User: The target is the large ribosomal RNA subunit accumulation protein YceD, from Gammaproteobacteria.

Target sequence: MKLSDSISIKPSLNDNQRIKGEYKIDNFEKIVRLIQKDHLNARDFKDSRDWLKEKVRIDLKQEIADLNSDEKKISGSVKIKLYLTCQNCLCIVESNLKIPVSIILCKKSKKVIKGYEIWEIYEEKIKLNDLIEELIIISLPLYFKHERSEDCIVYDYEPESDRTKTLPFANLKNQLNNDE

Starting minibinder: MIREDRGYAEIERVEDQYRVVVYAEAEDGLPRRVRDLFRMEPVGDEYRYVIIVRDLERAERVARRILLYIQ

Predicted starting complex, target first:
Amino acid sequence: MKLSDSISIKPSLNDNQRIKGEYKIDNFEKIVRLIQKDHLNARDFKDSRDWLKEKVRIDLKQEIADLNSDEKKISGSVKIKLYLTCQNCLCIVESNLKIPVSIILCKKSKKVIKGYEIWEIYEEKIKLNDLIEELIIISLPLYFKHERSEDCIVYDYEPESDRTKTLPFANLKNQLNNDE
Amino acid sequence: MIREDRGYAEIERVEDQYRVVVYAEAEDGLPRRVRDLFRMEPVGDEYRYVIIVRDLERAERVARRILLYIQ
Repeated sequence: MKLSDSISIKPSLNDNQRIKGEYKIDNFEKIVRLIQKDHLNARDFKDSRDWLKEKVRIDLKQEIADLNSDEKKISGSVKIKLYLTCQNCLCIVESNLKIPVSIILCKKSKKVIKGYEIWEIYEEKIKLNDLIEELIIISLPLYFKHERSEDCIVYDYEPESDRTKTLPFANLKNQLNNDE
Repeated sequence: MIREDRGYAEIERVEDQYRVVVYAEAEDGLPRRVRDLFRMEPVGDEYRYVIIVRDLERAERVARRILLYIQ
């Protein structure tokens, strides 16, 4: 299945098909733009393009969620190696992200199906590219940092700049204690 | 309600799940890439995104990630 191909909520010949593949990050323009913007905040920034060659690994399955309604169940995982700026020391750090996928695509939200998230779609279909980009973007931590504090050069050191002021949610992160 | 310069989000508990609704306020020709990015539906003079998730922490993260991106 090509990245430009679409997943439809209507029954199709692709029902119960496995979507498995590897795609270079440079195929995902919104992700590329997000990473390039993030890197502008890094003190060790180089205009390297090596990270564009990294692969997004997709292993998904699509199936009809309900025979009597226009719904599509998608399950599996997306794996990606990202290079993002640690918000504590402003150095670019490698992060391996494994995104579990368990979603139902539909036009109108419905009562809960246990174990799944519901994605309302405006149209009858979504491009695979757009699905993957949304999955990655909504899975990013609100406050990115080194996984191990001993790897961080200036962990808890005086902030090099007001970097947290460039992120609208920086102050709220500390109050929420969310998915970091 | 979570409000930012270019939009806001509402999170409603529905039984054992959370319905996240993000509105992107229209202004001076909002770029098509922003309108189409997160499955946004035009509603009046706004764009609407809807996802239903299992827990509040996930709901708040999704809302804030989208609001951050559309800034």

Expert: Every structure and binding outcome here is predicted from a modeled interface, not measured.

User: With the starting design as the template, which way does affinity move with R39K+R54T?

Expert: It is predicted to stay put, so neither swap is kept. In a binder loop, Lys39 retains arginine's hydrogen bond to the target's Glu120 backbone but loses the salt bridge with Glu134. Thr54 gives up packing on the target's Gly115 and only grazes Tyr116. New contacts between binder Asp36 and target Lys30 may compensate.

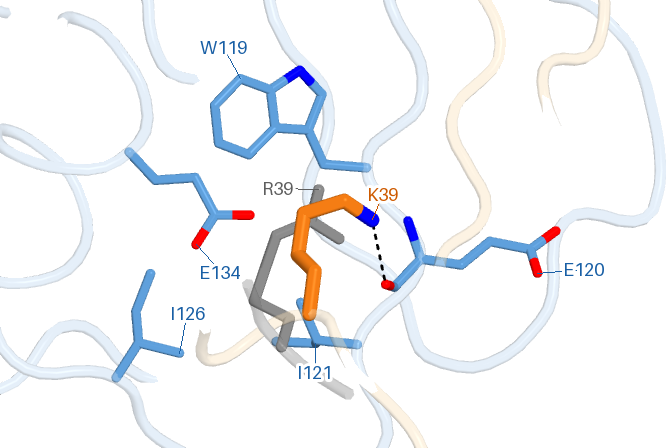
R39K beside target Trp119, Glu120 and Glu134, with the old side chain gray, the new one orange and target residues blue. Throughout, dashed lines are the polar contacts of just the one model drawn; the text goes by what most predictions agree on, which may be fewer bonds.

User: Is E41D likely to hurt the interaction?

Expert: No, predicted binding stays about the same, and the template stands. Either acid at this binder strand position rests against the target's Tyr122, so the shorter one apparently reaches far enough.

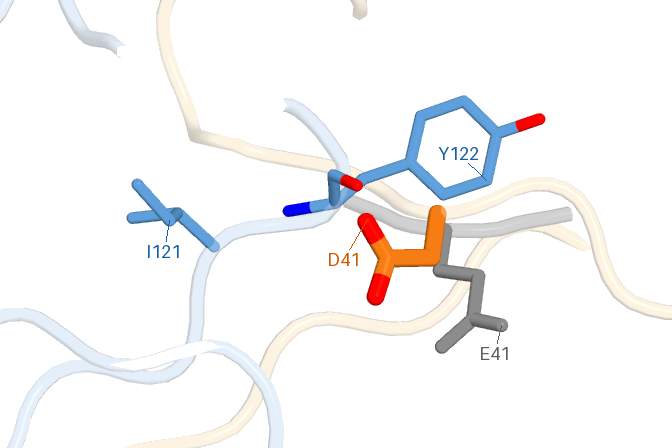
E41D with target Ile121 and Tyr122.

User: Is R39E+I51V deleterious to binding?

Expert: Yes, it is predicted to be, and both swaps are dropped. Glu39 loses the salt bridge to the target's Glu134 and lies near its Asp130, where like charges may repel. The smaller Val51 still touches the target's Trp119. Charge reversal is a plausible cause, but this round cannot separate the swaps.

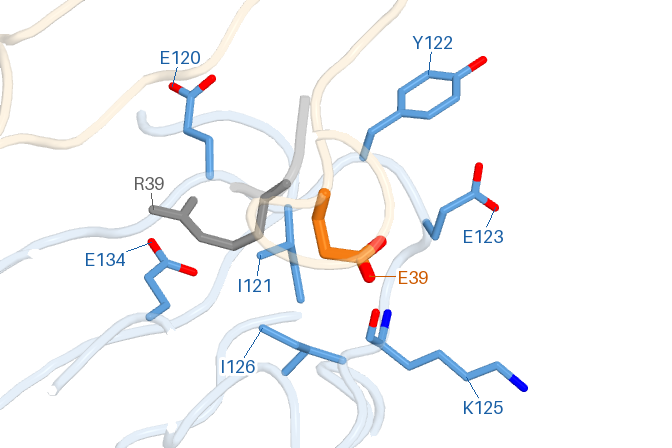
R39E with target Tyr122, Glu123, Ile126 and Glu134.

User: Where does V53Y take affinity?

Expert: Sharply downward in the prediction, so Val53 stays. It sits on the binder strand that pairs with the target, against the target's Glu117. Tyrosine keeps that contact, but the whole binder shifts, suggesting too little room for a ring.

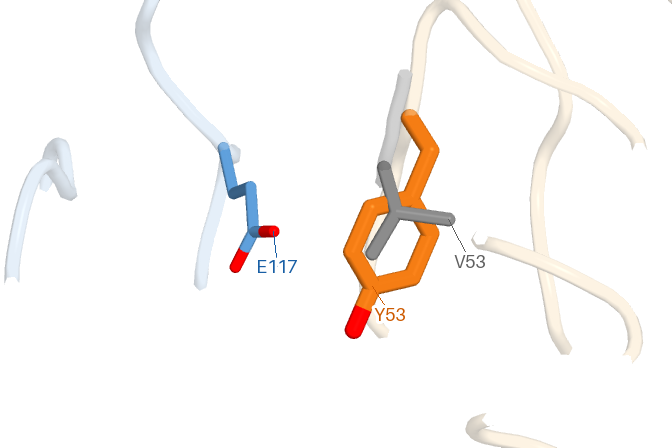
V53Y with target Glu117.

User: Would E60F hurt the interaction?

Expert: No, modeled binding is much the same, and the swap is not kept. Position 60, on the binder's second helix, makes no lasting target contact with either residue, so the added hydrophobic surface seems to go unused.

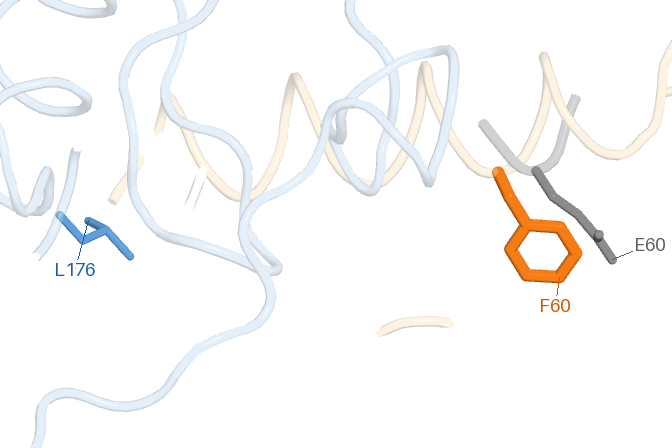
E60F with target Leu176.

User: Is V62T deleterious?

Expert: No, it is predicted to be neutral, leaving the template unchanged. On the same binder helix, threonine lies against the target's Ile138 as valine does. Their similar branched shapes probably matter more than the added hydroxyl.

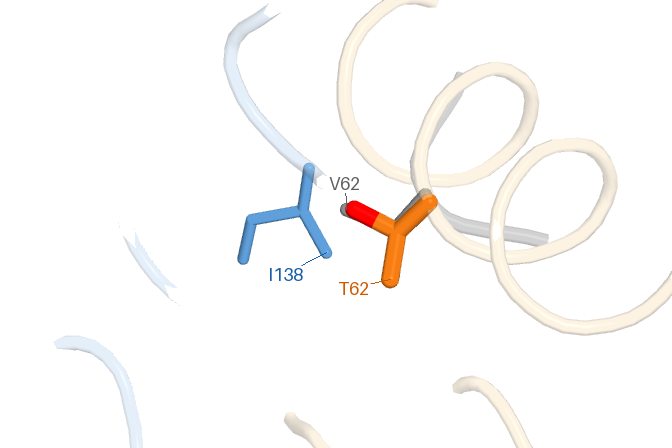
V62T with target Ile138.

User: Which direction does affinity move with V53H?

Expert: Steeply downward, by prediction, and the swap is discarded. Histidine adds a hydrogen bond to the target's Glu117, while binder Arg39 and Arg65 lose packing on target Ile126 and Ile138, respectively. With both rings faring badly, this strand position appears to need a compact side chain more than a polar partner.

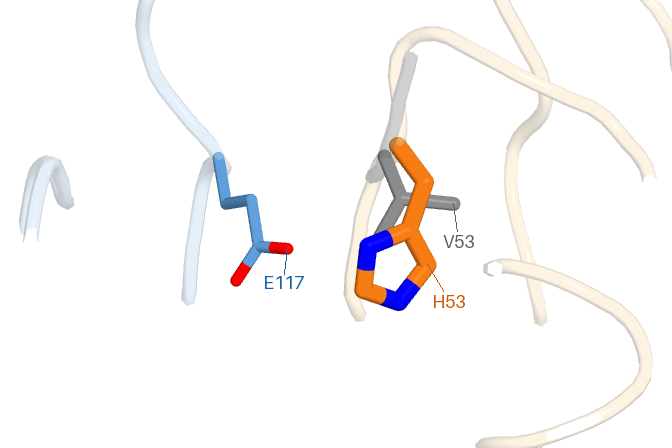
V53H with target Glu117.

User: Is L67P likely to hurt?

Expert: Yes, the predicted loss is large, so Leu67 remains. Neither residue steadily touches the target, but proline cannot donate a backbone hydrogen bond and probably distorts the binder's second helix. The binder repositions, and its Arg39 loses contact with the target's Trp119 and its hydrogen bond to Glu120.

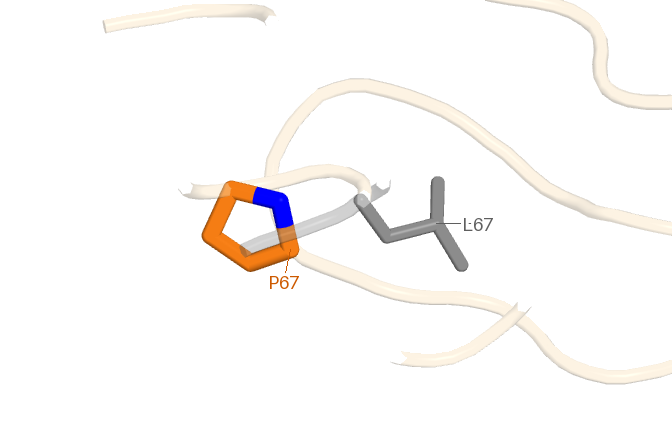
L67P with the old binder laid onto the new pose and no target residue close enough to draw.

User: Is Q71V deleterious to binding?

Expert: No, it is computed to be neutral and is not carried forward. The binder's last residue has no persistent target contact as glutamine or valine, which probably explains the indifference.

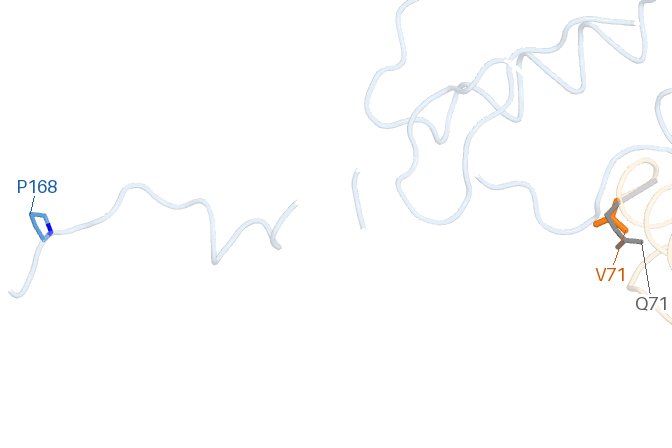
Q71V with target Pro168.

User: How does affinity move with I51F?

Expert: It is predicted to fall a long way, so Ile51 stays. Both residues, on the binder's pairing strand, press against the target's Trp119. An aromatic pair might seem attractive, but the larger ring probably crowds the interface, though the contacts do not establish this.

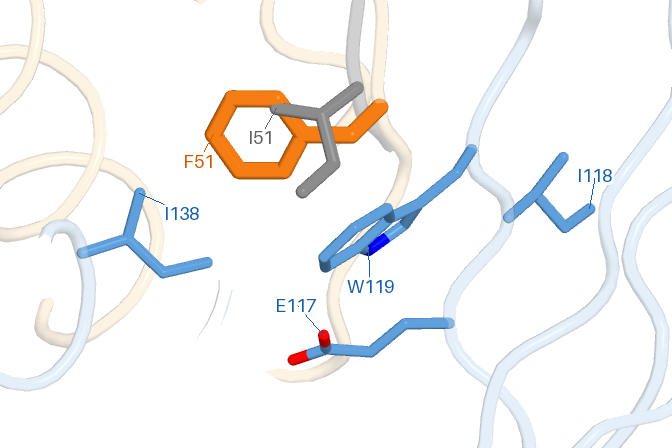
I51F with target Glu117, Trp119 and Ile138.

User: Would Q17Y hurt the interaction?

Expert: No, it is predicted to help, and the Q17Y design becomes the template. On the binder's third strand, glutamine touches the target's Val112 and hydrogen-bonds to the Tyr116 backbone. Tyrosine keeps the Val112 contact and bonds to the Gly115 backbone instead. Its rigid ring may cover valine better while its hydroxyl reaches the target's loop.

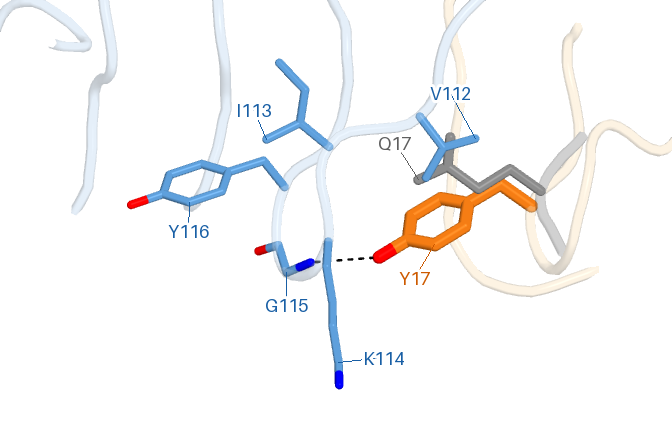
Q17Y with target Val112, Gly115 and Tyr116.

User: Is Y49R deleterious?

Expert: Yes, predicted binding weakens, so the template keeps Tyr49. This strand residue both packs against and hydrogen-bonds to the target's Glu134. Arginine forms a salt bridge there and bonds to the target's Glu120 backbone, but loses the packing, while binder Arg39 comes away from target Trp119. Charge seems a poor substitute for the ring's fit.

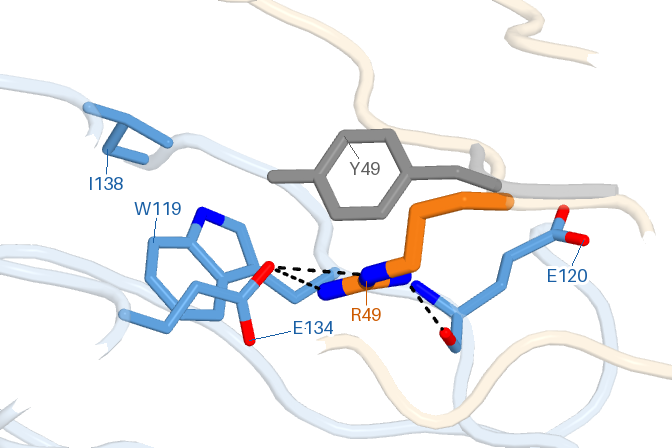
Y49R with target Trp119, Glu120 and Glu134.

User: Which way does M40E move affinity?

Expert: Far downward in the model, and it is dropped. In a binder loop, Met40 only brushes the target's Tyr122. Glutamate puts a negative charge near the target's Glu120, and binder Phe38 loses contact with target Glu134 and Ile137. Repulsion may be unsettling this stretch.

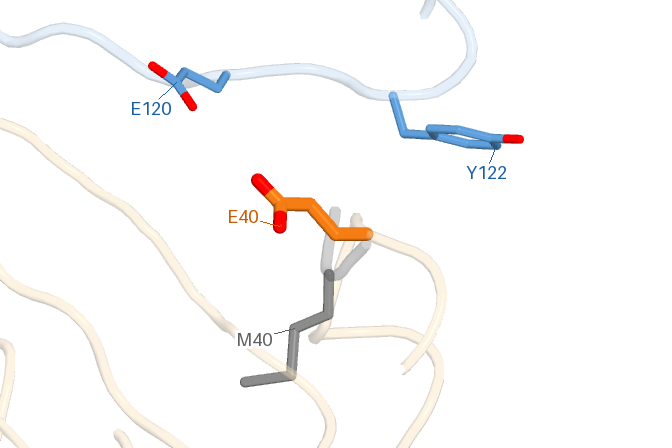
M40E with target Glu120 and Tyr122.

User: Is V50P likely to hurt?

Expert: Yes, a large loss is predicted, so Val50 stays. Valine rests on the target's Glu120 and pairs with its backbone. Proline retains a backbone hydrogen bond but loses the packing, and the binder shifts, drawing its Arg39 away from target Trp119 and Glu120. Proline's constrained backbone probably bends the pairing strand.

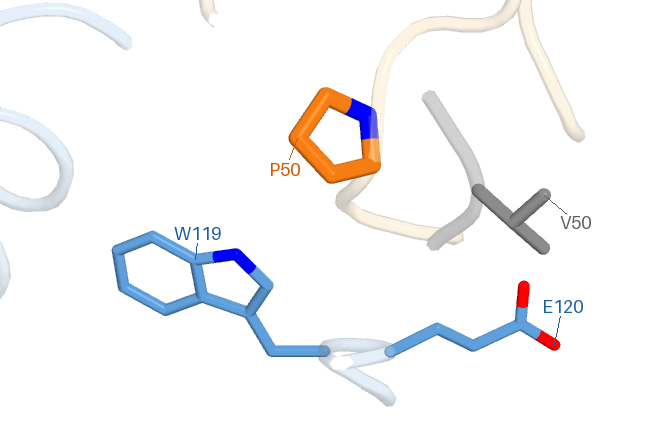
V50P with target Trp119 and Glu120.

User: Is R39K+R65N deleterious to binding?

Expert: No, it is predicted to be advantageous, and both swaps join the template. Lys39 trades a salt bridge with the target's Glu134 for one with Glu123, and its backbone bond moves from Glu120 to Tyr122. On the binder's second helix, Arg65 lies against target Ile138, Leu140 and Leu142. Asn65 instead packs on Ile137 and Ile138 and hydrogen-bonds to the backbones of both and of Leu140. Its short amide may suit the exposed backbone where that target helix ends. Neither swap is tested alone, so the credit belongs to the pair.

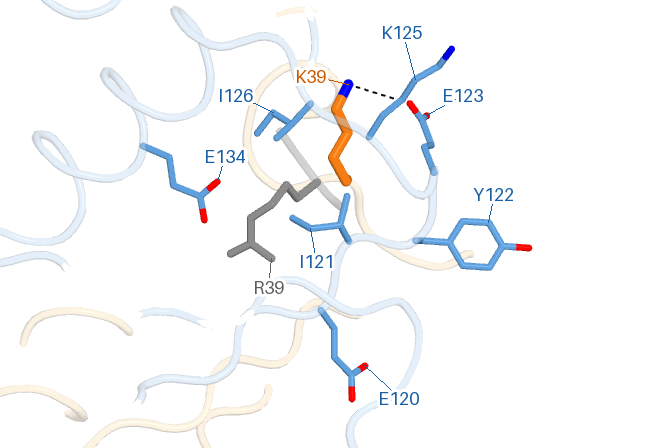
R39K with target Ile121, Tyr122, Glu123 and Ile126.

User: Which design is best overall?

Expert: The one carrying Q17Y+R39K+R65N, which is predicted to bind far better than the start, with a confidently modeled interface.

Final sequence: MIREDRGYAEIERVEDYYRVVVYAEAEDGLPRRVRDLFKMEPVGDEYRYVIIVRDLERAERVARNILLYIQ

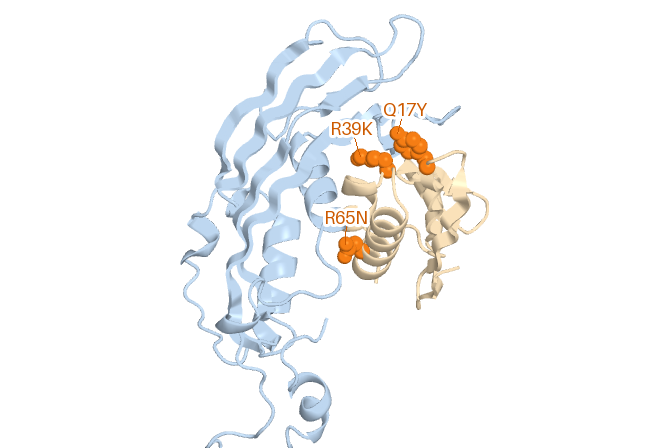
The final complex, with the target pale blue, the binder pale orange and side chains that differ from the start as orange spheres.

User: What does this target want from a binder?

Expert: The predictions favor a regular strand, with binder Val50 and Ile52 pairing with the backbones of target Glu120 and Ile118. Alongside, they favor branched aliphatic side chains at binder positions 51 and 53, facing target Trp119 and Glu117, and tyrosines at 17 and 49, facing target Val112 and Glu134.

They also favor lysine at binder position 39, near the target's acidic residues, together with asparagine at 65 to meet the target backbone from Ile137 to Leu140. On that binder helix, Arg58 forms a salt bridge with target Glu117, and either valine or threonine at 62 fits against target Ile138.

In the binder, the predictions argue against rings at 51 and 53, arginine at 49, acid at 40 and probably 39, and proline in the pairing strand or second helix, even at a position that does not touch the target.